The target is the pyrophosphatase PpaX from Alphaproteobacteria, or possibly one domain of it.

Target sequence: MLLNFIYIKNMKNDLNIKALTFDTGGTILDWHSGFKEGFKKIRDKNNLNFSTPEYANLMRKKSLEKVTNQNNNNLINFDKAHQIAVEEIIIEKKLNVTEEEKYFLYYITPTKLKVWPDFLNPFQLLKKKYFCVSFTLLSNRLVYTNSKANNIAWDLVLSCETLEAYKPNIEAYKKTANLLQFKPEECLMIACHSFDLNAAQKAGYKTAFVKRDKEWGKNTLINVDGKYDFVVNNFSELQKILDN

Starting minibinder, 71 residues: EIEKKTGLYSVYFLDKNGKILDTKTATVTIYRSGRRVLVIITFEDGSVLVHLITVPSPDADVDYLLIDVNN

Predicted starting complex, target first:
Amino acid sequence: MLLNFIYIKNMKNDLNIKALTFDTGGTILDWHSGFKEGFKKIRDKNNLNFSTPEYANLMRKKSLEKVTNQNNNNLINFDKAHQIAVEEIIIEKKLNVTEEEKYFLYYITPTKLKVWPDFLNPFQLLKKKYFCVSFTLLSNRLVYTNSKANNIAWDLVLSCETLEAYKPNIEAYKKTANLLQFKPEECLMIACHSFDLNAAQKAGYKTAFVKRDKEWGKNTLINVDGKYDFVVNNFSELQKILDN
Amino acid sequence: EIEKKTGLYSVYFLDKNGKILDTKTATVTIYRSGRRVLVIITFEDGSVLVHLITVPSPDADVDYLLIDVNN
Repeated sequence: MLLNFIYIKNMKNDLNIKALTFDTGGTILDWHSGFKEGFKKIRDKNNLNFSTPEYANLMRKKSLEKVTNQNNNNLINFDKAHQIAVEEIIIEKKLNVTEEEKYFLYYITPTKLKVWPDFLNPFQLLKKKYFCVSFTLLSNRLVYTNSKANNIAWDLVLSCETLEAYKPNIEAYKKTANLLQFKPEECLMIACHSFDLNAAQKAGYKTAFVKRDKEWGKNTLINVDGKYDFVVNNFSELQKILDN
Repeated sequence: EIEKKTGLYSVYFLDKNGKILDTKTATVTIYRSGRRVLVIITFEDGSVLVHLITVPSPDADVDYLLIDVNN
């Protein structure tokens, strides 16, 4: 595609940000590597032959769809979504695993995620100036366990499980701003996913897209075709912009 | 007389139909003399774009500028 125009918009009047709300899975937590390691342990123990990157991505795709596409009746948390996703994979792929191994994949494996290396140092600097909130699809168990294991000290954790409204439902974003007692435009939604930032923008949030070209493994193309307030390659860039 | 303005801008890269190809955040310095506007866009990686454009009037709002890269 050929570049024909550059449109520039001054953001000076949009810098009344008081709270940073952080998406976690993908944005901060490397779920791909964590799920890949969980499947690798099962594959190696049982002398099986399958692609661990493929199965990691399938587990993520299936579980994420279940929490983002659910209606407001009989909500399920991400722990249940992981269980259903793993059960579907086992059936579809005819995977020979024990009940203990199934439990390890859906319940233990998602507690073993690592932060991206660019997150913690900029996060500590941002906490000096902003109220820093986890606004997450993860269950309370998953966000707490992964945050403690990675030394992430949130000012507040707001799981969609607690909110009883799941992204990208606009109600989740409205409830979050309401609980923080900030106007939506005083909140910055920080994520690596267009579905999250688009919903946040509809709710009146400021938006920051953090590119994560390795979220789905290697060679993932990131196309940022949304009108977000900030687009950065990592948290160091975001921190420099927000502190200027 | 030359007026100078520096600020944080959202930068949208567009095709011929106005479709967004990419979005970046940058520091923009604008020098203005009458209808002539020099736009200096500095990205976080240190890369720089420089454009001299003519705006519709001497008081056009430089907070929102469309730049034709093929002129």

The site centres on the target's N-terminal strand, Asn4 to Asn10, with a neighbouring patch running from about Val224 to Ile241. The binder's first and fifth strands both pair with that strand through backbone hydrogen bonds. All structures and changes in binding described here are computed, and none has been checked by experiment. Each mutant is made from the best design so far, the incumbent, and compared with it.

What happens when Tyr9Gln and Glu44Arg are made together? Binder Tyr9, in the first strand, lies against target Ile8, Lys9 and Asn10, while binder Glu44, in a loop, touches target Glu237.

Result: Computed binding goes down, and the starting design stays. The mutant cannot be placed reliably on the target, so its contacts are unknown. Losing the aromatic ring may matter, but the two edits cannot be separated.

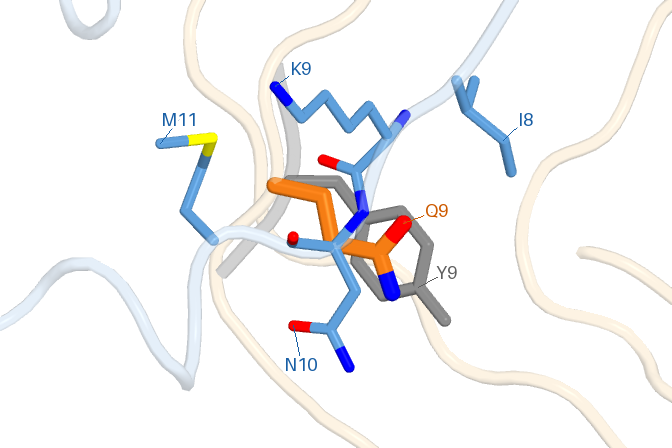
Tyr9Gln laid onto the incumbent's pose near target Ile8, Lys9, Asn10 and Met11, with the old side chain gray, the new one orange and target residues blue. Each close-up shows one of several predicted models, with close polar atoms joined by dashes; the discussion ignores those that don't recur across predictions.

What does Asp63Thr do? In a binder loop, Asp63 hydrogen-bonds to target Asn10 through both backbone and side chain.

Result: The edit is predicted to be neutral and is not kept. Threonine retains the backbone bond and the packing but loses the side-chain bond, which therefore seems dispensable.

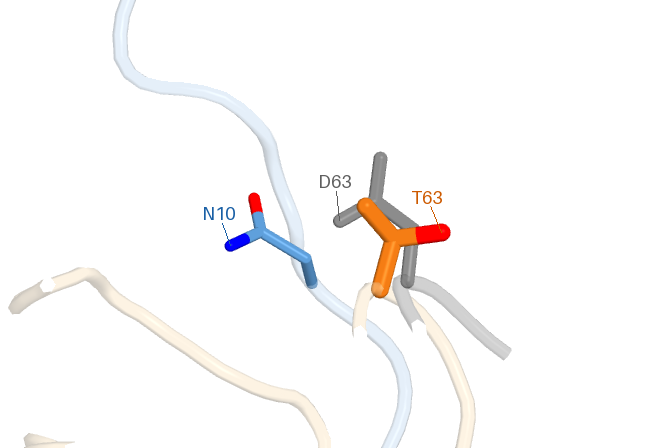
Asp63Thr beside target Asn10.

How does Lys16Tyr fare? Binder Lys16, also in a loop, rests on target Asn4 and bonds to it through its own backbone.

Result: Computed binding is about level, and the incumbent stands. Tyrosine makes the same contacts, probably because they depend little on the side chain.

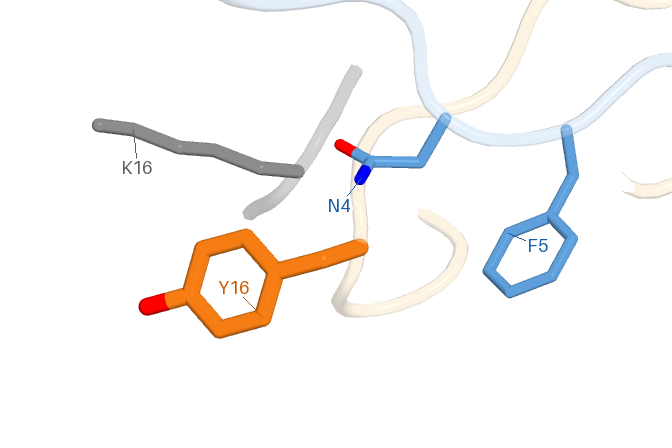
Lys16Tyr with target Asn4 and Phe5.

What about Glu44Asn, which removes the binder's negative charge from its contact with target Glu237?

Result: The modelled interface is essentially no better or worse, so the edit is dropped. Asparagine touches Glu237 and adds a hydrogen bond to it. Such a bond may gain little when water can serve as a partner instead.

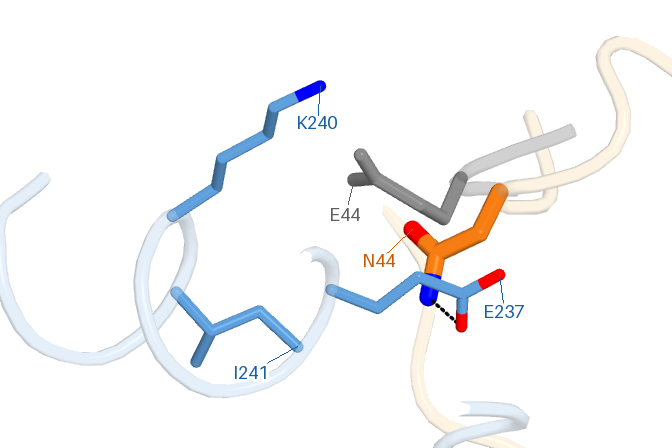
Glu44Asn near target Glu237, Lys240 and Ile241.

What follows from Ser10Thr with Lys16Glu? Binder Ser10, in the first strand, pairs with target Lys9, touches Met11 and bonds to the backbone of Asp229. Binder Lys16 sits on target Asn4.

Result: The pair is predicted to be neutral, and the starting design remains. Threonine keeps the strand pairing but loses the Met11 and Asp229 contacts, while glutamate holds Asn4 as lysine did. The preserved backbone bonds may be what counts here.

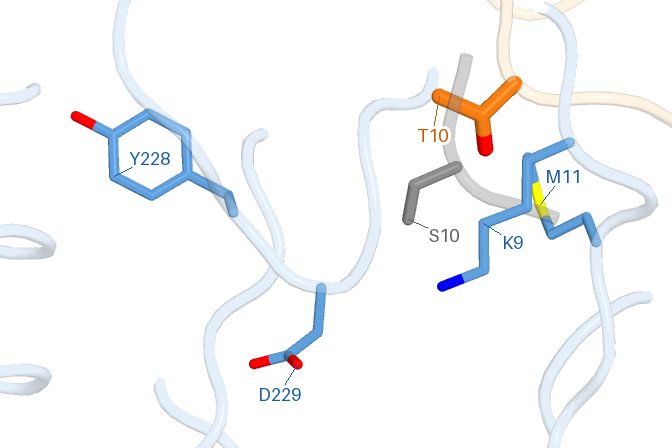
Ser10Thr among target Lys9, Met11, Tyr228 and Asp229.

What does Leu66Pro do to the binder's fifth strand, where the leucine lies against target Phe5 and Tyr7?

Result: The mutant comes out ahead in the prediction and becomes the incumbent. Proline only grazes target Ile6 and Tyr7. Binder Ile67 gains contact with target Ile8, while binder Leu14 and Lys16 lose their bonds to target Asn4. These contacts do not readily explain the gain. Proline often disrupts strands, but here its neighbours supply the backbone bonds to the target, so it may stiffen a useful shape at little cost.

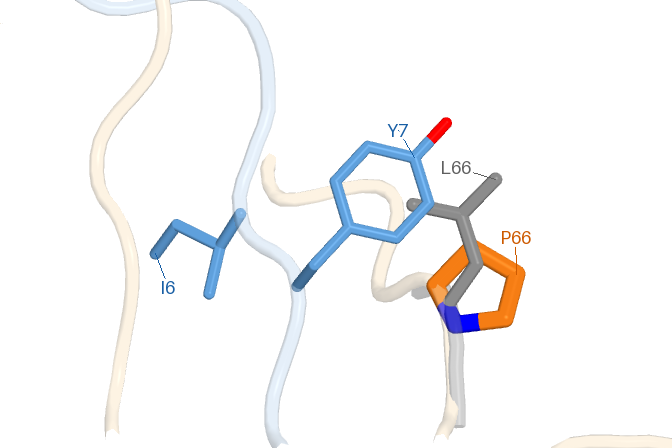
Leu66Pro by target Ile6 and Tyr7, with the old binder laid onto the new pose.

What if Glu44His is combined with Ile67Phe? Binder Glu44 now touches target Asn233. Binder Ile67, in the fifth strand, pairs with target Ile6 and nestles against Ile6 and Ile8.

Result: The modelled interface deteriorates sharply, and both edits are discarded. Histidine just brushes target Glu237. Phenylalanine keeps isoleucine's partners, but binder Asp63 loses its hydrogen bonds to target Asn10. The larger ring may disturb the strand pairing, though its effect is not isolated.

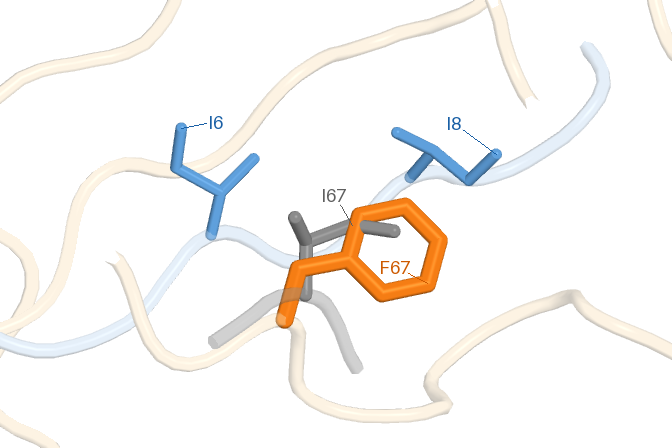
Ile67Phe by target Ile6 and Ile8, with the old binder laid onto the new pose.

How does Tyr64Ile fare? This tyrosine in the binder's fifth strand leans on target Tyr7 and Lys9.

Result: The edit is predicted to be strongly deleterious and is set aside. No dependable bound arrangement emerges. A branched, purely nonpolar side chain may be a poor partner for the target's hydroxyl and amino groups.

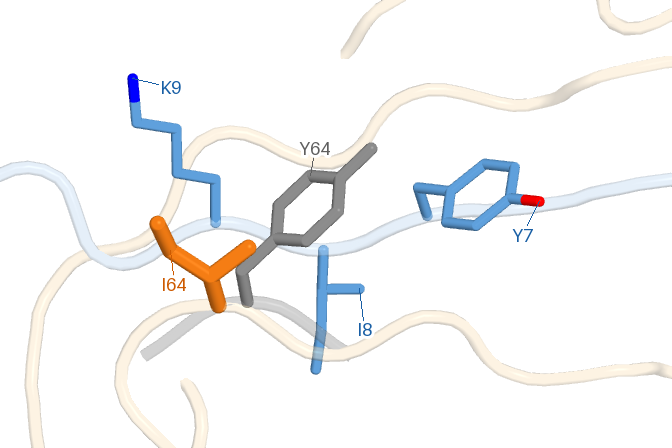
Tyr64Ile laid onto the incumbent's pose near target Tyr7, Ile8 and Lys9.

How does Tyr64Glu fare, replacing the same ring against target Tyr7 and Lys9?

Result: Computed binding goes up, and Glu64 joins Pro66 in the incumbent. Glutamate still touches both target residues, adding a hydrogen bond to Tyr7 and a salt bridge with Lys9. Together with the isoleucine mutant, this suggests that the position needs reach and a polar tip more than it needs a ring.

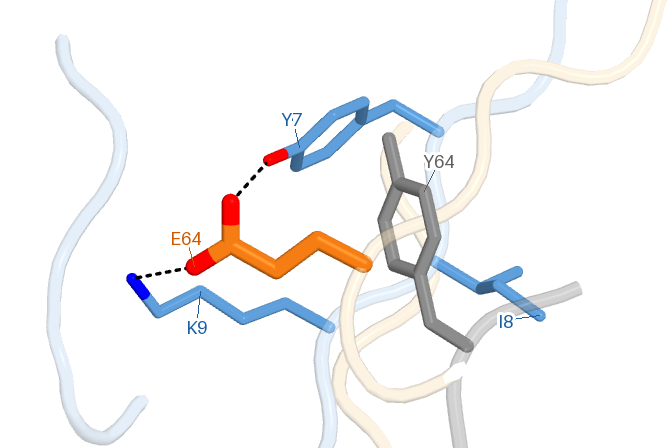
Tyr64Glu with target Tyr7, Ile8 and Lys9.

What comes of Leu8Met? Binder Leu8, in the first strand, pairs with target Met11 and fits against Met11 and Ile241.

Result: This mutant falls far behind in the prediction, so leucine stays. Methionine keeps the Met11 contacts but trades Ile241 for target Glu237. Exchanging a hydrophobic partner for a charged one plausibly costs more than new contacts elsewhere repay.

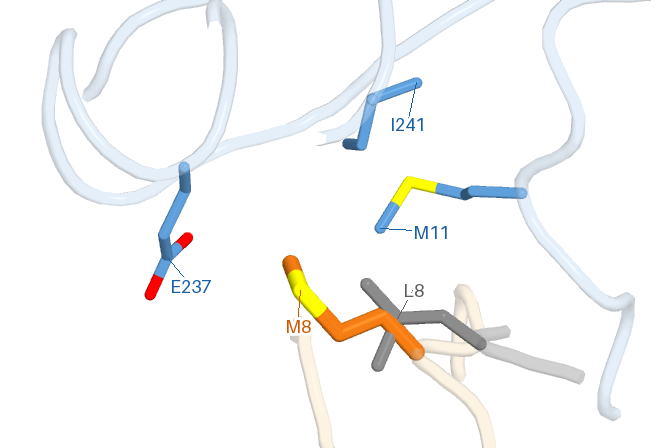
Leu8Met among target Met11, Glu237 and Ile241.

What is the effect of Tyr9Phe, which takes the hydroxyl off the binder ring lying on target Ile8, Lys9 and Asn10?

Result: Computed binding drops steeply, and tyrosine is retained. Phenylalanine touches the same residues, so the local contacts do not explain the loss. Contacts shift elsewhere, with binder Tyr12 losing its bond to the backbone of target Tyr228. The hydroxyl may simply suit these partly polar surroundings.

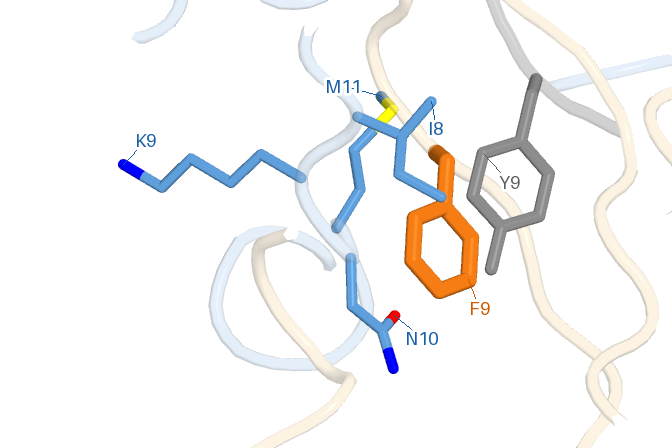
Tyr9Phe with target Ile8, Lys9, Asn10 and Met11.

What do Asp15Phe and Val39Ile do together? Binder Asp15, in a loop, skims target Leu2, Asn4 and Phe5, and binder Val39, in the third strand, hardly reaches target Ile8.

Result: The pair is predicted to be highly deleterious, and neither edit is kept. Isoleucine now meets Ile8, but phenylalanine only grazes Leu2, and binder Lys16 loses the backbone bond to Asn4 that it has in this incumbent. A poorly buried ring or crowding by isoleucine could be responsible.

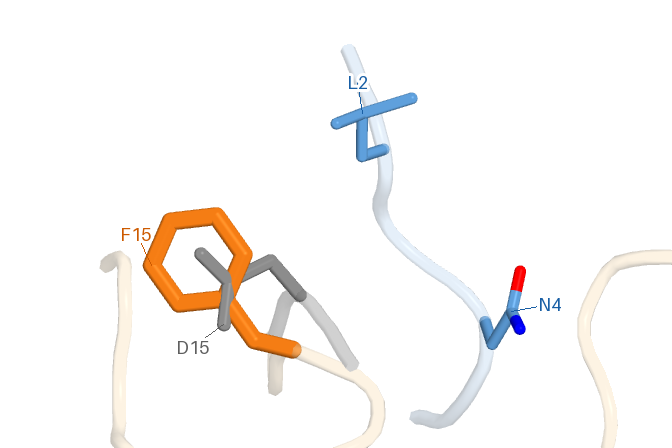
Asp15Phe near target Leu2 and Asn4.

What about Thr23Ser? In the incumbent, Thr23 of the binder's second strand hydrogen-bonds to target Lys211 and rests on Val224.

Result: The modelled interface deteriorates greatly, leaving the incumbent in place. Serine makes no lasting contact with the target despite keeping a hydroxyl. Threonine's methyl group probably supplies packing and helps orient the residue for bonding.

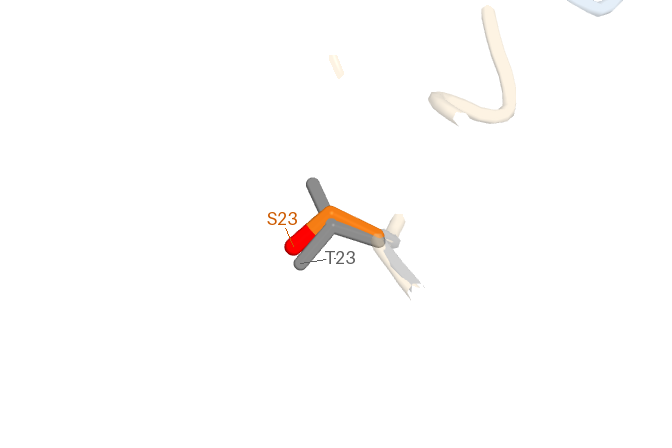
Thr23Ser, with the old binder laid onto the new pose.

What happens with Ser10Ala plus Thr25Ile? Binder Ser10 pairs with target Lys9 and now touches Met11 and Val231. Binder Thr25, in the second strand, only brushes target Met11, Val231, Asn233 and Glu237.

Result: The modelled interface improves, and both edits are carried forward. Alanine preserves serine's contacts, isoleucine settles against target Val231 and Val232, and binder Glu44 gains a hydrogen bond to Asn233. Added hydrophobic packing is a plausible reason, although neither edit is tested alone.

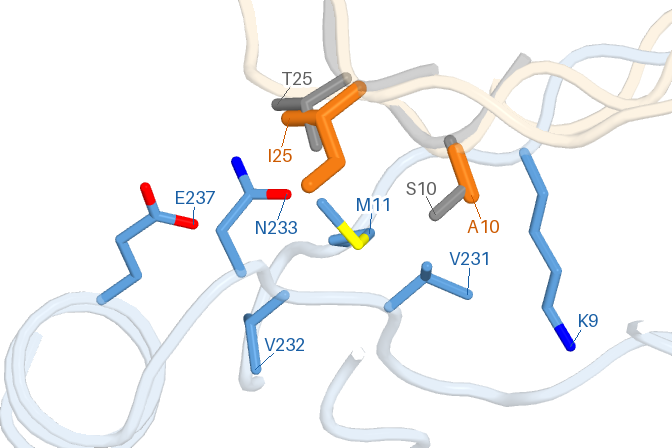
Ser10Ala and Thr25Ile with target Lys9, Met11, Val231, Val232, Asn233 and Glu237.

What follows from Ala10Thr with Lys16Glu? Binder Ala10 pairs with target Lys9 and touches Met11 and Val231, while binder Lys16 touches and bonds to target Asn4.

Result: The pair is predicted to be beneficial and is adopted. Threonine keeps Lys9 and Val231 but not Met11, and glutamate scarcely reaches Asn4. Binder Val11 gains contact with target Ile6, while binder Ile25 loses Val231. The contacts offer no clear explanation. The same two residues were neutral in the starting design, so their value may depend on what they replace and on the surrounding sequence.

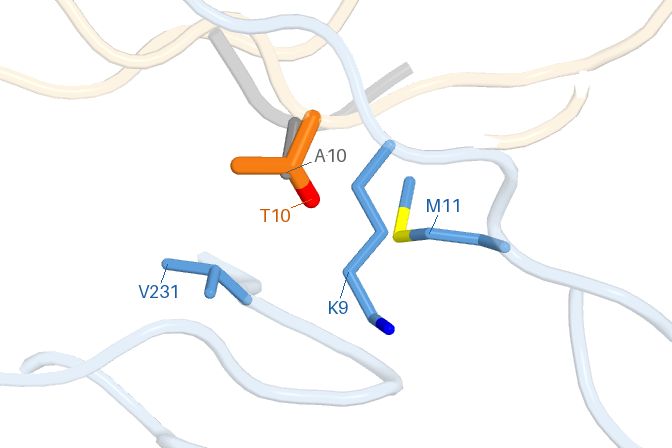
Ala10Thr with target Lys9, Met11 and Val231.

This last mutant is the best overall, and it comes out far ahead of the start in the prediction, with a confidently modelled interface. It differs from the start by Ser10Thr, Lys16Glu, Thr25Ile, Tyr64Glu and Leu66Pro.

Final sequence: EIEKKTGLYTVYFLDENGKILDTKIATVTIYRSGRRVLVIITFEDGSVLVHLITVPSPDADVDELPIDVNN

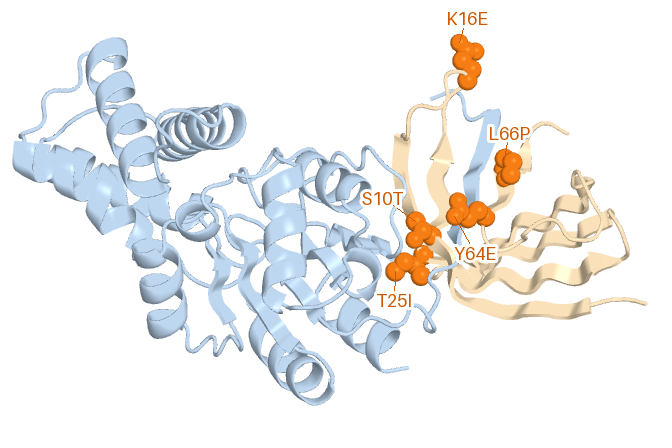
The final complex, with the target pale blue, the binder pale orange and side chains that differ from the start as orange spheres.

What, then, does this target want? The predictions favor a binder that holds the target's N-terminal strand between two of its own, with backbone bonds from binder positions 8, 10, 12 and 14 on one side and 63, 65, 67 and 69 on the other. Among binder side chains, they favor leucine at 8 against target Ile241, tyrosine at 9 over target Ile8 to Asn10, and threonine at 23 by target Lys211 and Val224. They also favor glutamate at 64, facing target Tyr7 and Lys9, and proline at 66. Isoleucine at 25, which ends up against target Met11, is supported only as part of a pair, as are threonine at 10 and glutamate at 16. Binder positions 16, 44 and 63 each tolerate a substitution.

The predictions disfavor isoleucine at 64 and the seemingly mild Leu8Met, Tyr9Phe and Thr23Ser. Phenylalanine at 15 or 67 is also suspect, though each appears only alongside another edit. On this site, computed binding appears to depend more on the exact shape and polarity of a few side chains than on simply adding contacts.